Side-chain substitutions in a minibinder against PaREP6

The target was PaREP6, a protein from Thermoproteota, and the sequence used may represent a single domain of it. The site was a largely helical surface bearing both hydrophobic and charged side chains.

Target sequence: MRGVELGGKWARFKEETRELRRRLADWEFIRSQPPRIRAALELYVETGDVRLACRISGLKLEAFVRLSKKAGIPTGL

Starting minibinder, 73 residues: MSPEELRRAAEVVERFLPQFIREFPDEGTELSTPRGRLVAMIMFRVYLEEQGYSPEVKEEGLRMLEEELRARA

Folding the sequences together gives this model.
């Protein structure tokens, strides 16, 4: 039961952080972006995987991080 | 959906895959994995939007790509 409880807490944490990113994101800004950038930001909101989202965006990491902050997406989540 | 739209969807999938593999070589070698499929589907959706295909061709193209990726798994 202890392993199941730890797995449940990790899953709940990931779900809560995804929901936080969804709630804080500026969807008007995200929707206004070019299709590739919009897709990258949406992936970041859904997964929290900044490296994958950055790769999809085609931007350098610094530029993608600045863009995600403009989009209201909390860093590190 | 017309036979021509169906043919167009198949052609766009065939044109997309080599371009995707060239830009995303790691994900292209992992097309049988959930991560490779996710990236491919995202980039294909972007590709379709940038090209301006009809909704019917886009939806059928997405269905065809997903089927192609599952066949490779």
């Amino acid at each position: 039961m202890r392993g199941v409880e730890l797995g449940g807490k990790w899953a709940r944490f990931k779900e809560e952080t995804r929901e936080l990113r969804r709630r804080l994101a500026d969807w008007e800004f995200i929707r206004s972006q070019p299709p590739r950038i919009r897709a990258a930001l949406e992936l970041y909101v859904e997964t929290g995987d900044v490296r994958l989202a950055c790769r999809i965006s085609g931007l350098k990491l610094e530029a993608f991080v600045r863009l995600s902050k403009k989009a209201g997406i909390p860093t590190g989540l | 959906m017309s036979p021509e739209e169906l043919r167009r969807a198949a052609e766009v999938v065939e044109r997309f895959l080599p371009q995707f593999i060239r830009e995303f070589p790691d994900e292209g070698t992992e097309l049988s994995t959930p991560r490779g499929r996710l990236v491919a589907m995202i980039m294909f959706r972007v590709y379709l939007e940038e090209q301006g295909y009809s909704p019917e061709v886009k939806e059928e193209g997405l269905r065809m790509l997903e089927e192609e990726l599952r066949a490779r798994a």

The site comprised target P35, R36, R38, A39, E42, L43, E46, T47, L52, R55 and I56 in helices, and target D49 in a loop. Below, target residues are marked as such, and all others belong to the binder. All structures and outcomes were computed predictions, not measurements. Each variant was made from, and compared with, the best design so far, termed the working design.

The first variant combined G28D, in the loop after helix 1, with Y47H in helix 2. Neither original residue had a steady contact with the target. The pair was predicted to help binding and was carried forward. D28 formed a salt bridge with target R55, which also gained a bridge from D26 and a hydrogen bond from T29 while losing its bridge to E27. Since H47 made no steady contact, the added negative charge near this arginine was the likelier cause.

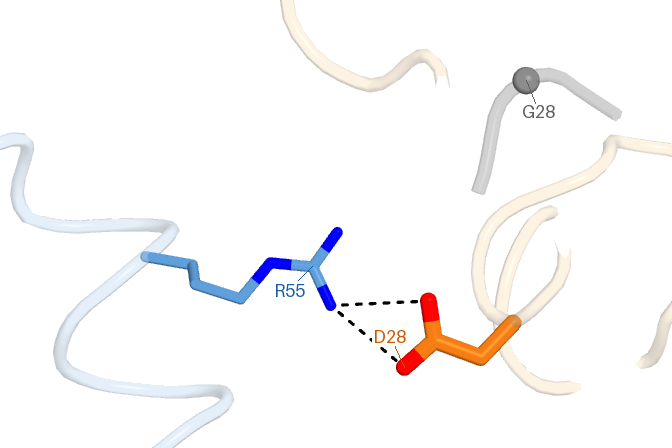
G28D beside target R55, with the old side chain in gray, the new one in orange and the target residue in blue. These views use one predicted model apiece and draw its polar contacts as dashes; a bond that most other predictions lack is treated as absent in the text.

The binder was next altered by E23W and V46W. E23 in helix 1 had formed a salt bridge with target R36, and V46 in helix 2 had rested against target P35 and R36. The modelled grip was greatly loosened, and no reliable bound arrangement emerged. The two tryptophans may have been too bulky for this edge of the site.

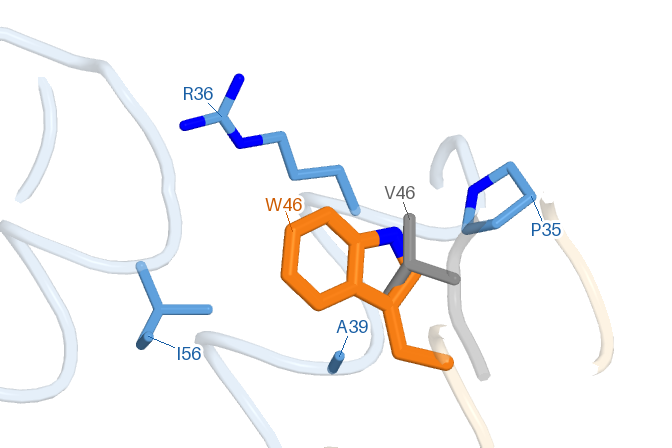
V46W with target P35, R36, A39 and I56.

F24L changed a loop residue that lay against target R55, and E50A a helix 2 residue touching target P35. In short, the prediction was far worse. L24 met target I56 instead and A50 still reached target P35, but the E23 bridge and T29 hydrogen bond disappeared. The aromatic ring may have helped to position the loop.

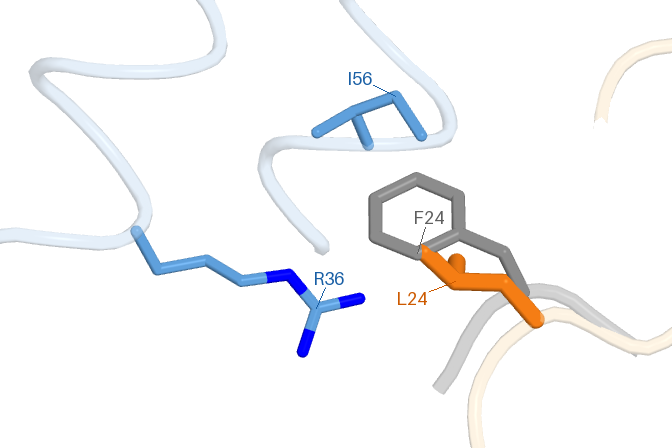
F24L with target R36 and I56.

Binding was evaluated for T29D with V39I, which replaced the loop's hydrogen bond to target R55 and a helix 2 valine touching target L52 and I56. The pair hurt predicted binding. D29 bridged to target R55 as D28 lost its bridge, while I39 touched the same residues as the valine. The variant apparently only traded one salt bridge for another while adding bulk.

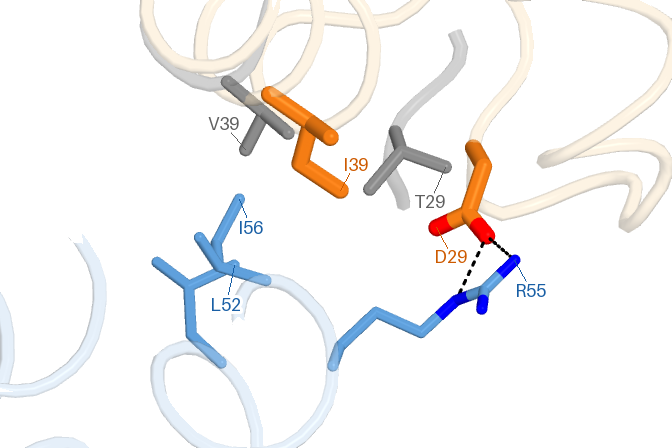
V39I and T29D with target L52, R55 and I56.

V39A shortened the same valine, and R45K changed a helix 2 residue with no steady contact. The computed grip was tightened, and both substitutions entered the working design. A39 only grazed target L52 and I56, K45 had no steady partner, and D28 and T29 lost their bonds to target R55. These contacts did not explain the gain, although a smaller side chain might have let the helix settle more comfortably.

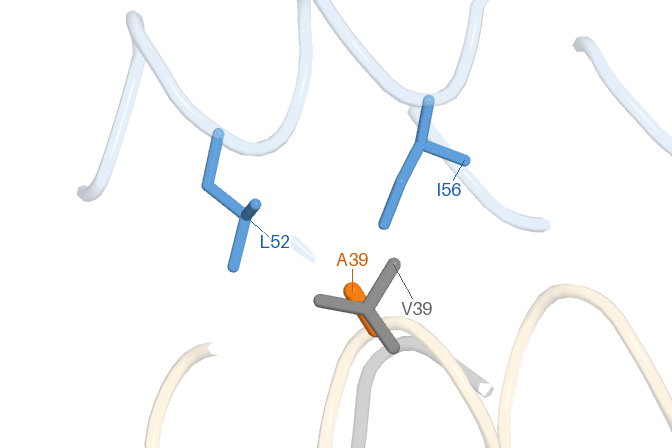
V39A with target L52 and I56.

In the loop, D26Q removed a charge paired with target R55, and E27P replaced a residue that no longer had a steady contact. The predicted result was much worse, with no dependable placement of the binder. Proline may have distorted the loop, possibly compounding the loss of negative charge.

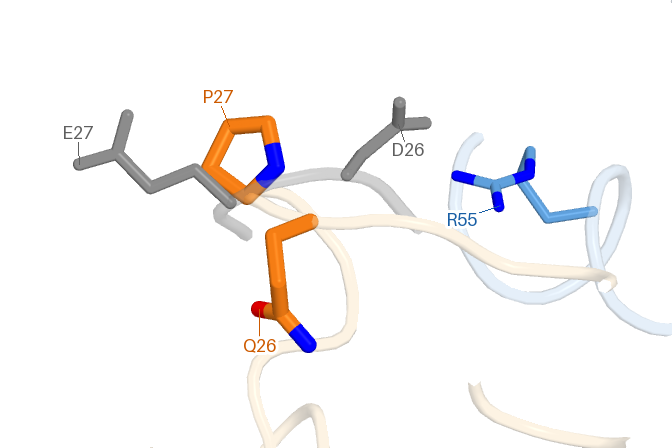
D26Q and E27P with target R55, the variant overlaid on the earlier design's pose.

Four substitutions were evaluated together: V12A in helix 1, E30S in the loop, E50H in helix 2 and V57A in helix 3. Only E50 had a steady contact, with target P35. The set helped predicted binding and was retained. H50 kept that contact, R35 reached target T47, and binder A39 settled against target L43 and I56, while I42 left target I56 and V46 left target R36. This working design also showed salt bridges from D28 to target R55 and from K45 to target E42. Helix 2 seemed to have reseated, but no single substitution could be credited.

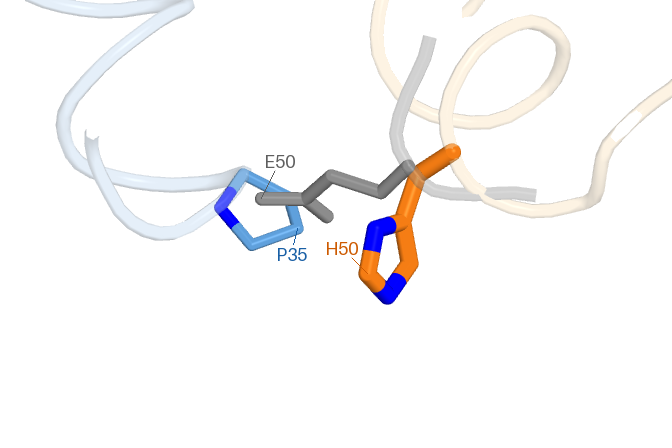
E50H with target P35.

Helix 2 was then altered by R35N and E49N. R35 had bridged to target D49 and touched target T47 and L52, while E49 had bridged to target R38. The predicted hold was greatly weakened. N35 retained only target L52, and N49 had no steady partner. The short, neutral amides probably could not replace salt bridges anchoring both ends of the helix.

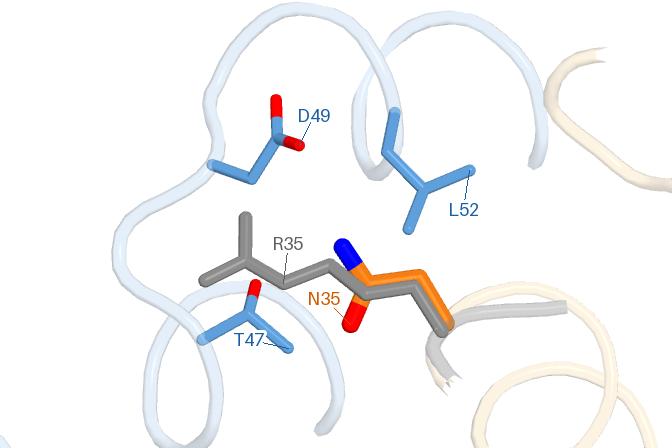
R35N with target T47, D49 and L52.

L38H and A39M changed helix 2 neighbours that both touched target L43, the alanine also meeting target I56. The computed verdict was far worse. H38 shifted to target T47 and M39 to target L52 and I56, and several surrounding contacts were lost. Neither now covered target L43, suggesting that a polar ring and a long side chain together fitted this hydrophobic patch poorly.

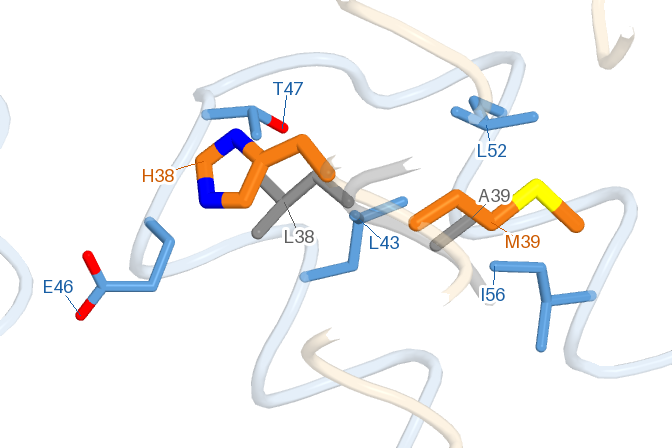
A39M and L38H with target L43, E46, T47, L52 and I56.

Binding was evaluated for D26Y with D28E, replacing both loop aspartates paired with target R55. The pair neither clearly helped nor hurt predicted binding. E28 kept a salt bridge, and Y26 lay against the arginine as F24 lost contact with it. One acid and a nonionic contact were apparently an adequate exchange for two acids.

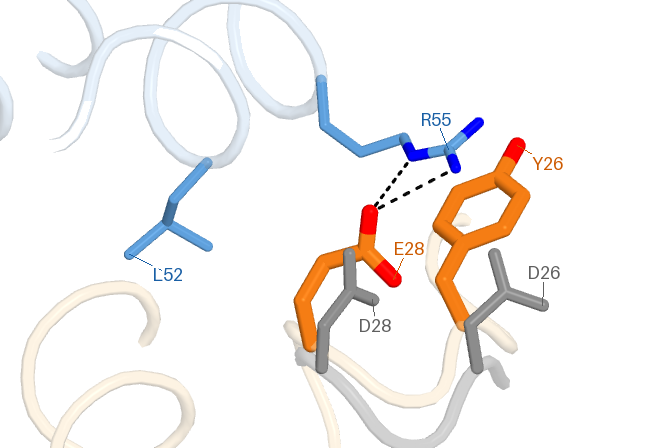
D28E and D26Y with target L52 and R55.

E23M in helix 1 and D26S in the loop removed the acids paired with target R36 and R55, respectively. The modelled grip stayed about as it was. M23 only brushed target R36, whereas S26 hydrogen-bonded to target R55 and D28 also lay against that arginine. Neither lost bridge seemed essential, perhaps because these new contacts compensated.

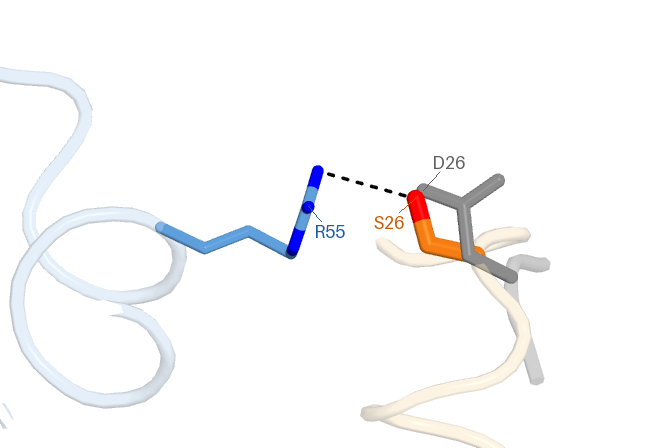
D26S with target R55.

Another variant joined T29V in the loop to L38Y, K45R and E49D in helix 2. T29 had skimmed target L52, R55 and I56, L38 had touched target L43, and K45 and E49 had bridged to target E42 and R38, respectively. In a word, the prediction was worse. V29 rested on target L52 and R55, Y38 spread across target L43, E46 and T47, and binder D49 kept its bridge. However, R45 had no steady partner and R35 left target T47, losses that may have outweighed the extra packing.

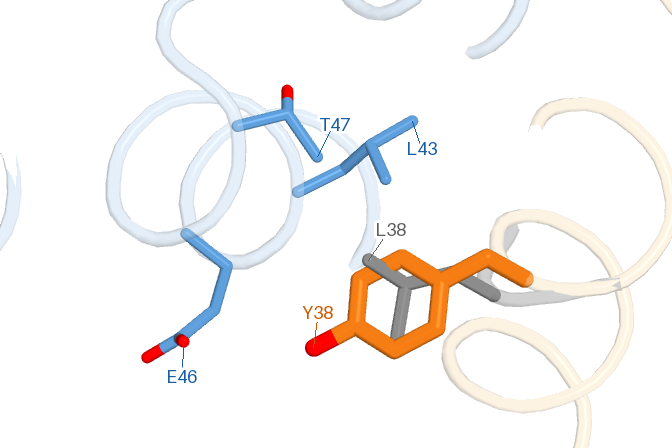
L38Y with target L43, E46 and T47.

D26Y and D28E, at the aspartates facing target R55, were evaluated again with A39M and M43Q in helix 2. Binder A39 had touched target L43 and I56, and M43 had touched target R36, A39 and I56. The combination severely hurt predicted binding and yielded no trustworthy complex. Because the loop pair alone had been neutral, added bulk at position 39, polarity at position 43, or both were probably responsible.

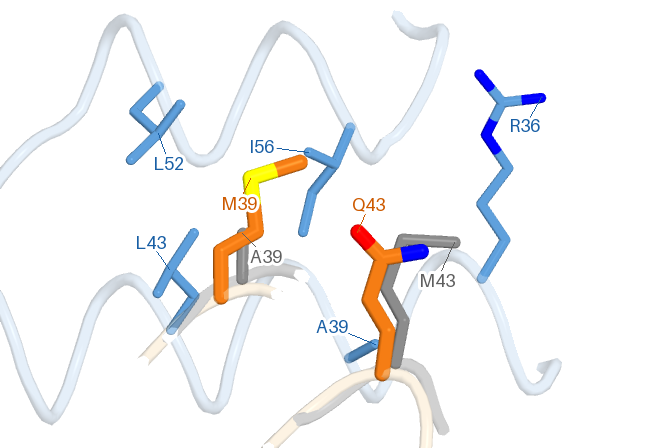
A39M and M43Q with target R36, A39, L43, L52 and I56.

F24W enlarged the loop ring lying on target R55 and I56, while E49D shortened the helix 2 acid paired with target R38. The computed grip was much loosened. W24 kept both contacts and added target R36, and binder D49 kept the bridge, but binder A39 lost target I56 and M43 lost target R36. The larger ring may have pushed helix 2 away, although the shorter acid could also have contributed.

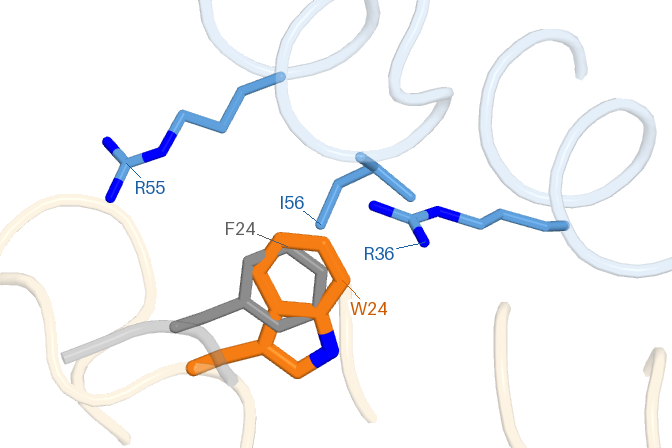
F24W with target R36, R55 and I56.

F16A and L17I changed helix 1 residues without steady target contacts, and D26E and D28E lengthened the acids paired with target R55. Overall, the prediction was far worse. Neither glutamate engaged the target, and F24 also left the arginine. Since E28 had been tolerated earlier, the likelier causes were E26 or disturbed packing within the binder around helix 1.

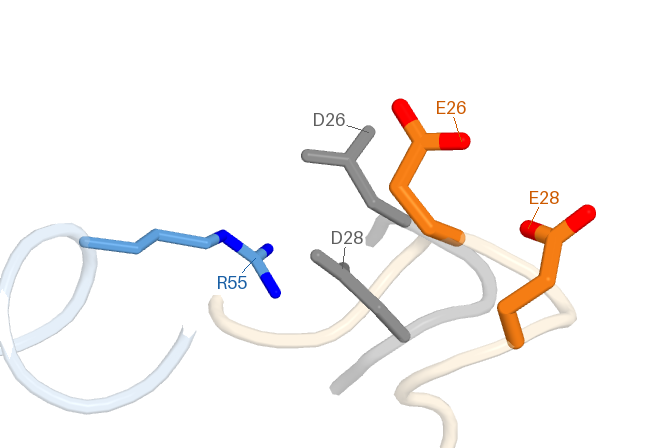
D28E and D26E with target R55.

Binding was evaluated for E14R in helix 1, M43L and H47W in helix 2, and E67R in helix 3. Only M43 had steady contacts, spanning target R36, A39 and I56. The set greatly hurt modelled binding. Binder L43 reached only target A39, and the other new residues found no steady partners. Leucine may have lacked the reach of methionine, though its effect was not isolated.

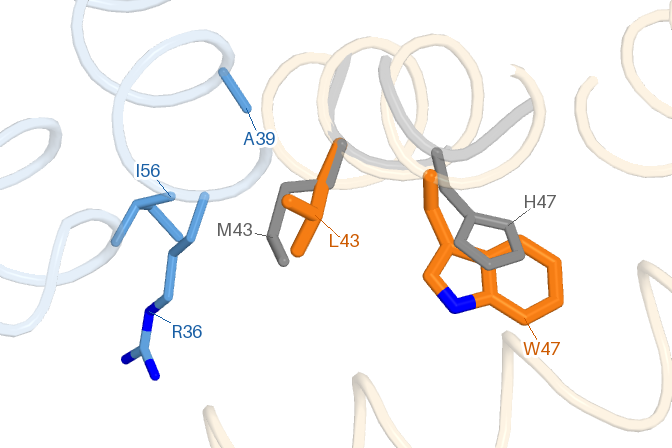
M43L and H47W with target R36, A39 and I56.

The binder was altered by P3E in helix 1, D28R and T29E in the loop, and H50D in helix 2. P3 had no steady contact, D28 had bridged to target R55, T29 had grazed target L52, R55 and I56, and H50 had touched target P35. The predicted grip was sharply loosened. R28 and E29 made no steady contacts, and although D50 stayed on target P35, E49 lost its bridge to target R38. Repulsion between R28 and target R55 was a plausible contributor.

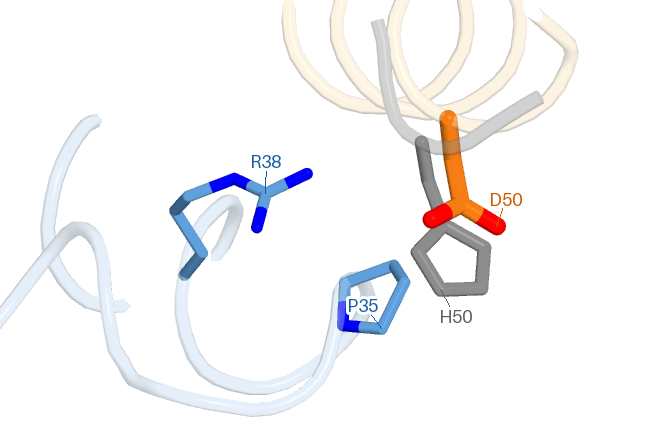
H50D with target P35 and R38.

In helix 2, K45H replaced a lysine paired with target E42 and close to target R38, and H50V replaced the histidine on target P35. The computed outcome, put simply, was worse. V50 preserved the proline contact, but H45 had no steady partner. Losing the salt bridge may have cost more than was gained by separating two positive charges.

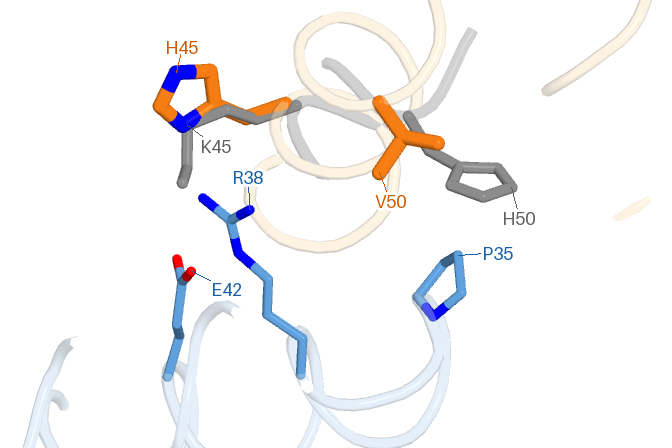
K45H and H50V with target P35, R38 and E42.

R35M and L38F were evaluated in helix 2, where R35 had engaged target T47, D49 and L52, and L38 had touched target L43. They hurt predicted binding. M35 preserved the packing without the bridge to target D49, and F38 extended to target E46 and T47. Wider aromatic contact apparently did not make up for the missing charge, or was itself unfavourable.

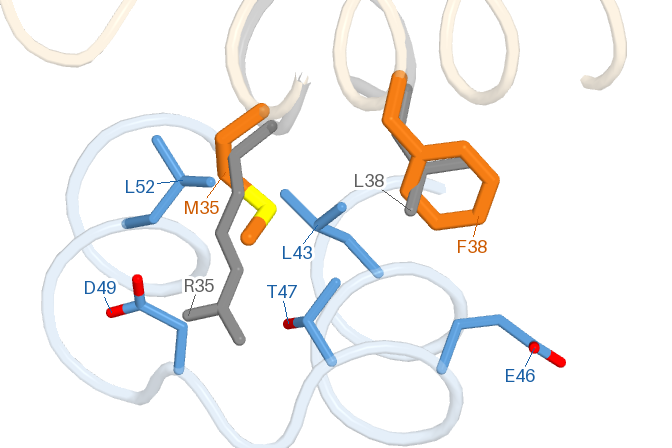
R35M and L38F with target L43, E46, T47, D49 and L52.

The best design overall carried V12A, G28D, E30S, V39A, R45K, Y47H, E50H and V57A. It was predicted to bind far better than the starting design, and its interface was modelled with confidence.

Final sequence: MSPEELRRAAEAVERFLPQFIREFPDEDTSLSTPRGRLAAMIMFKVHLEHQGYSPEAKEEGLRMLEEELRARA

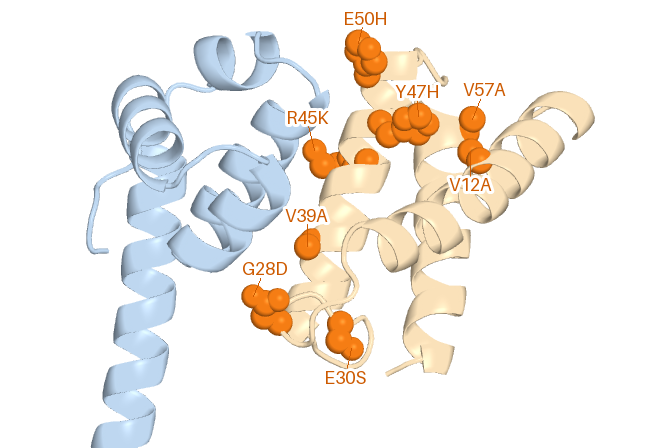
The final complex, with the target in pale blue, the binder in pale orange and side chains differing from the start as orange spheres.

Taken together, the predictions favoured a hydrophobic face on helix 2, with L38, a small A39, I42, a flexible M43 and V46 covering target P35, A39, L43 and I56, and H50 beside target P35. They favoured complementary charges around this face: R35 for target D49, K45 for target E42 and E49 for target R38. In the loop, they favoured phenylalanine at position 24 and an acid at position 28 facing target R55, whereas position 23 tolerated methionine and position 26 serine or tyrosine. Because substitutions always came in groups, these preferences remained inferences. The changes to avoid, by the same predictions, were enlarging position 39, placing tryptophan in the interface, putting polar or aromatic residues at position 38, replacing M43, introducing proline or positive charge into the loop, and removing the salt bridges along helix 2.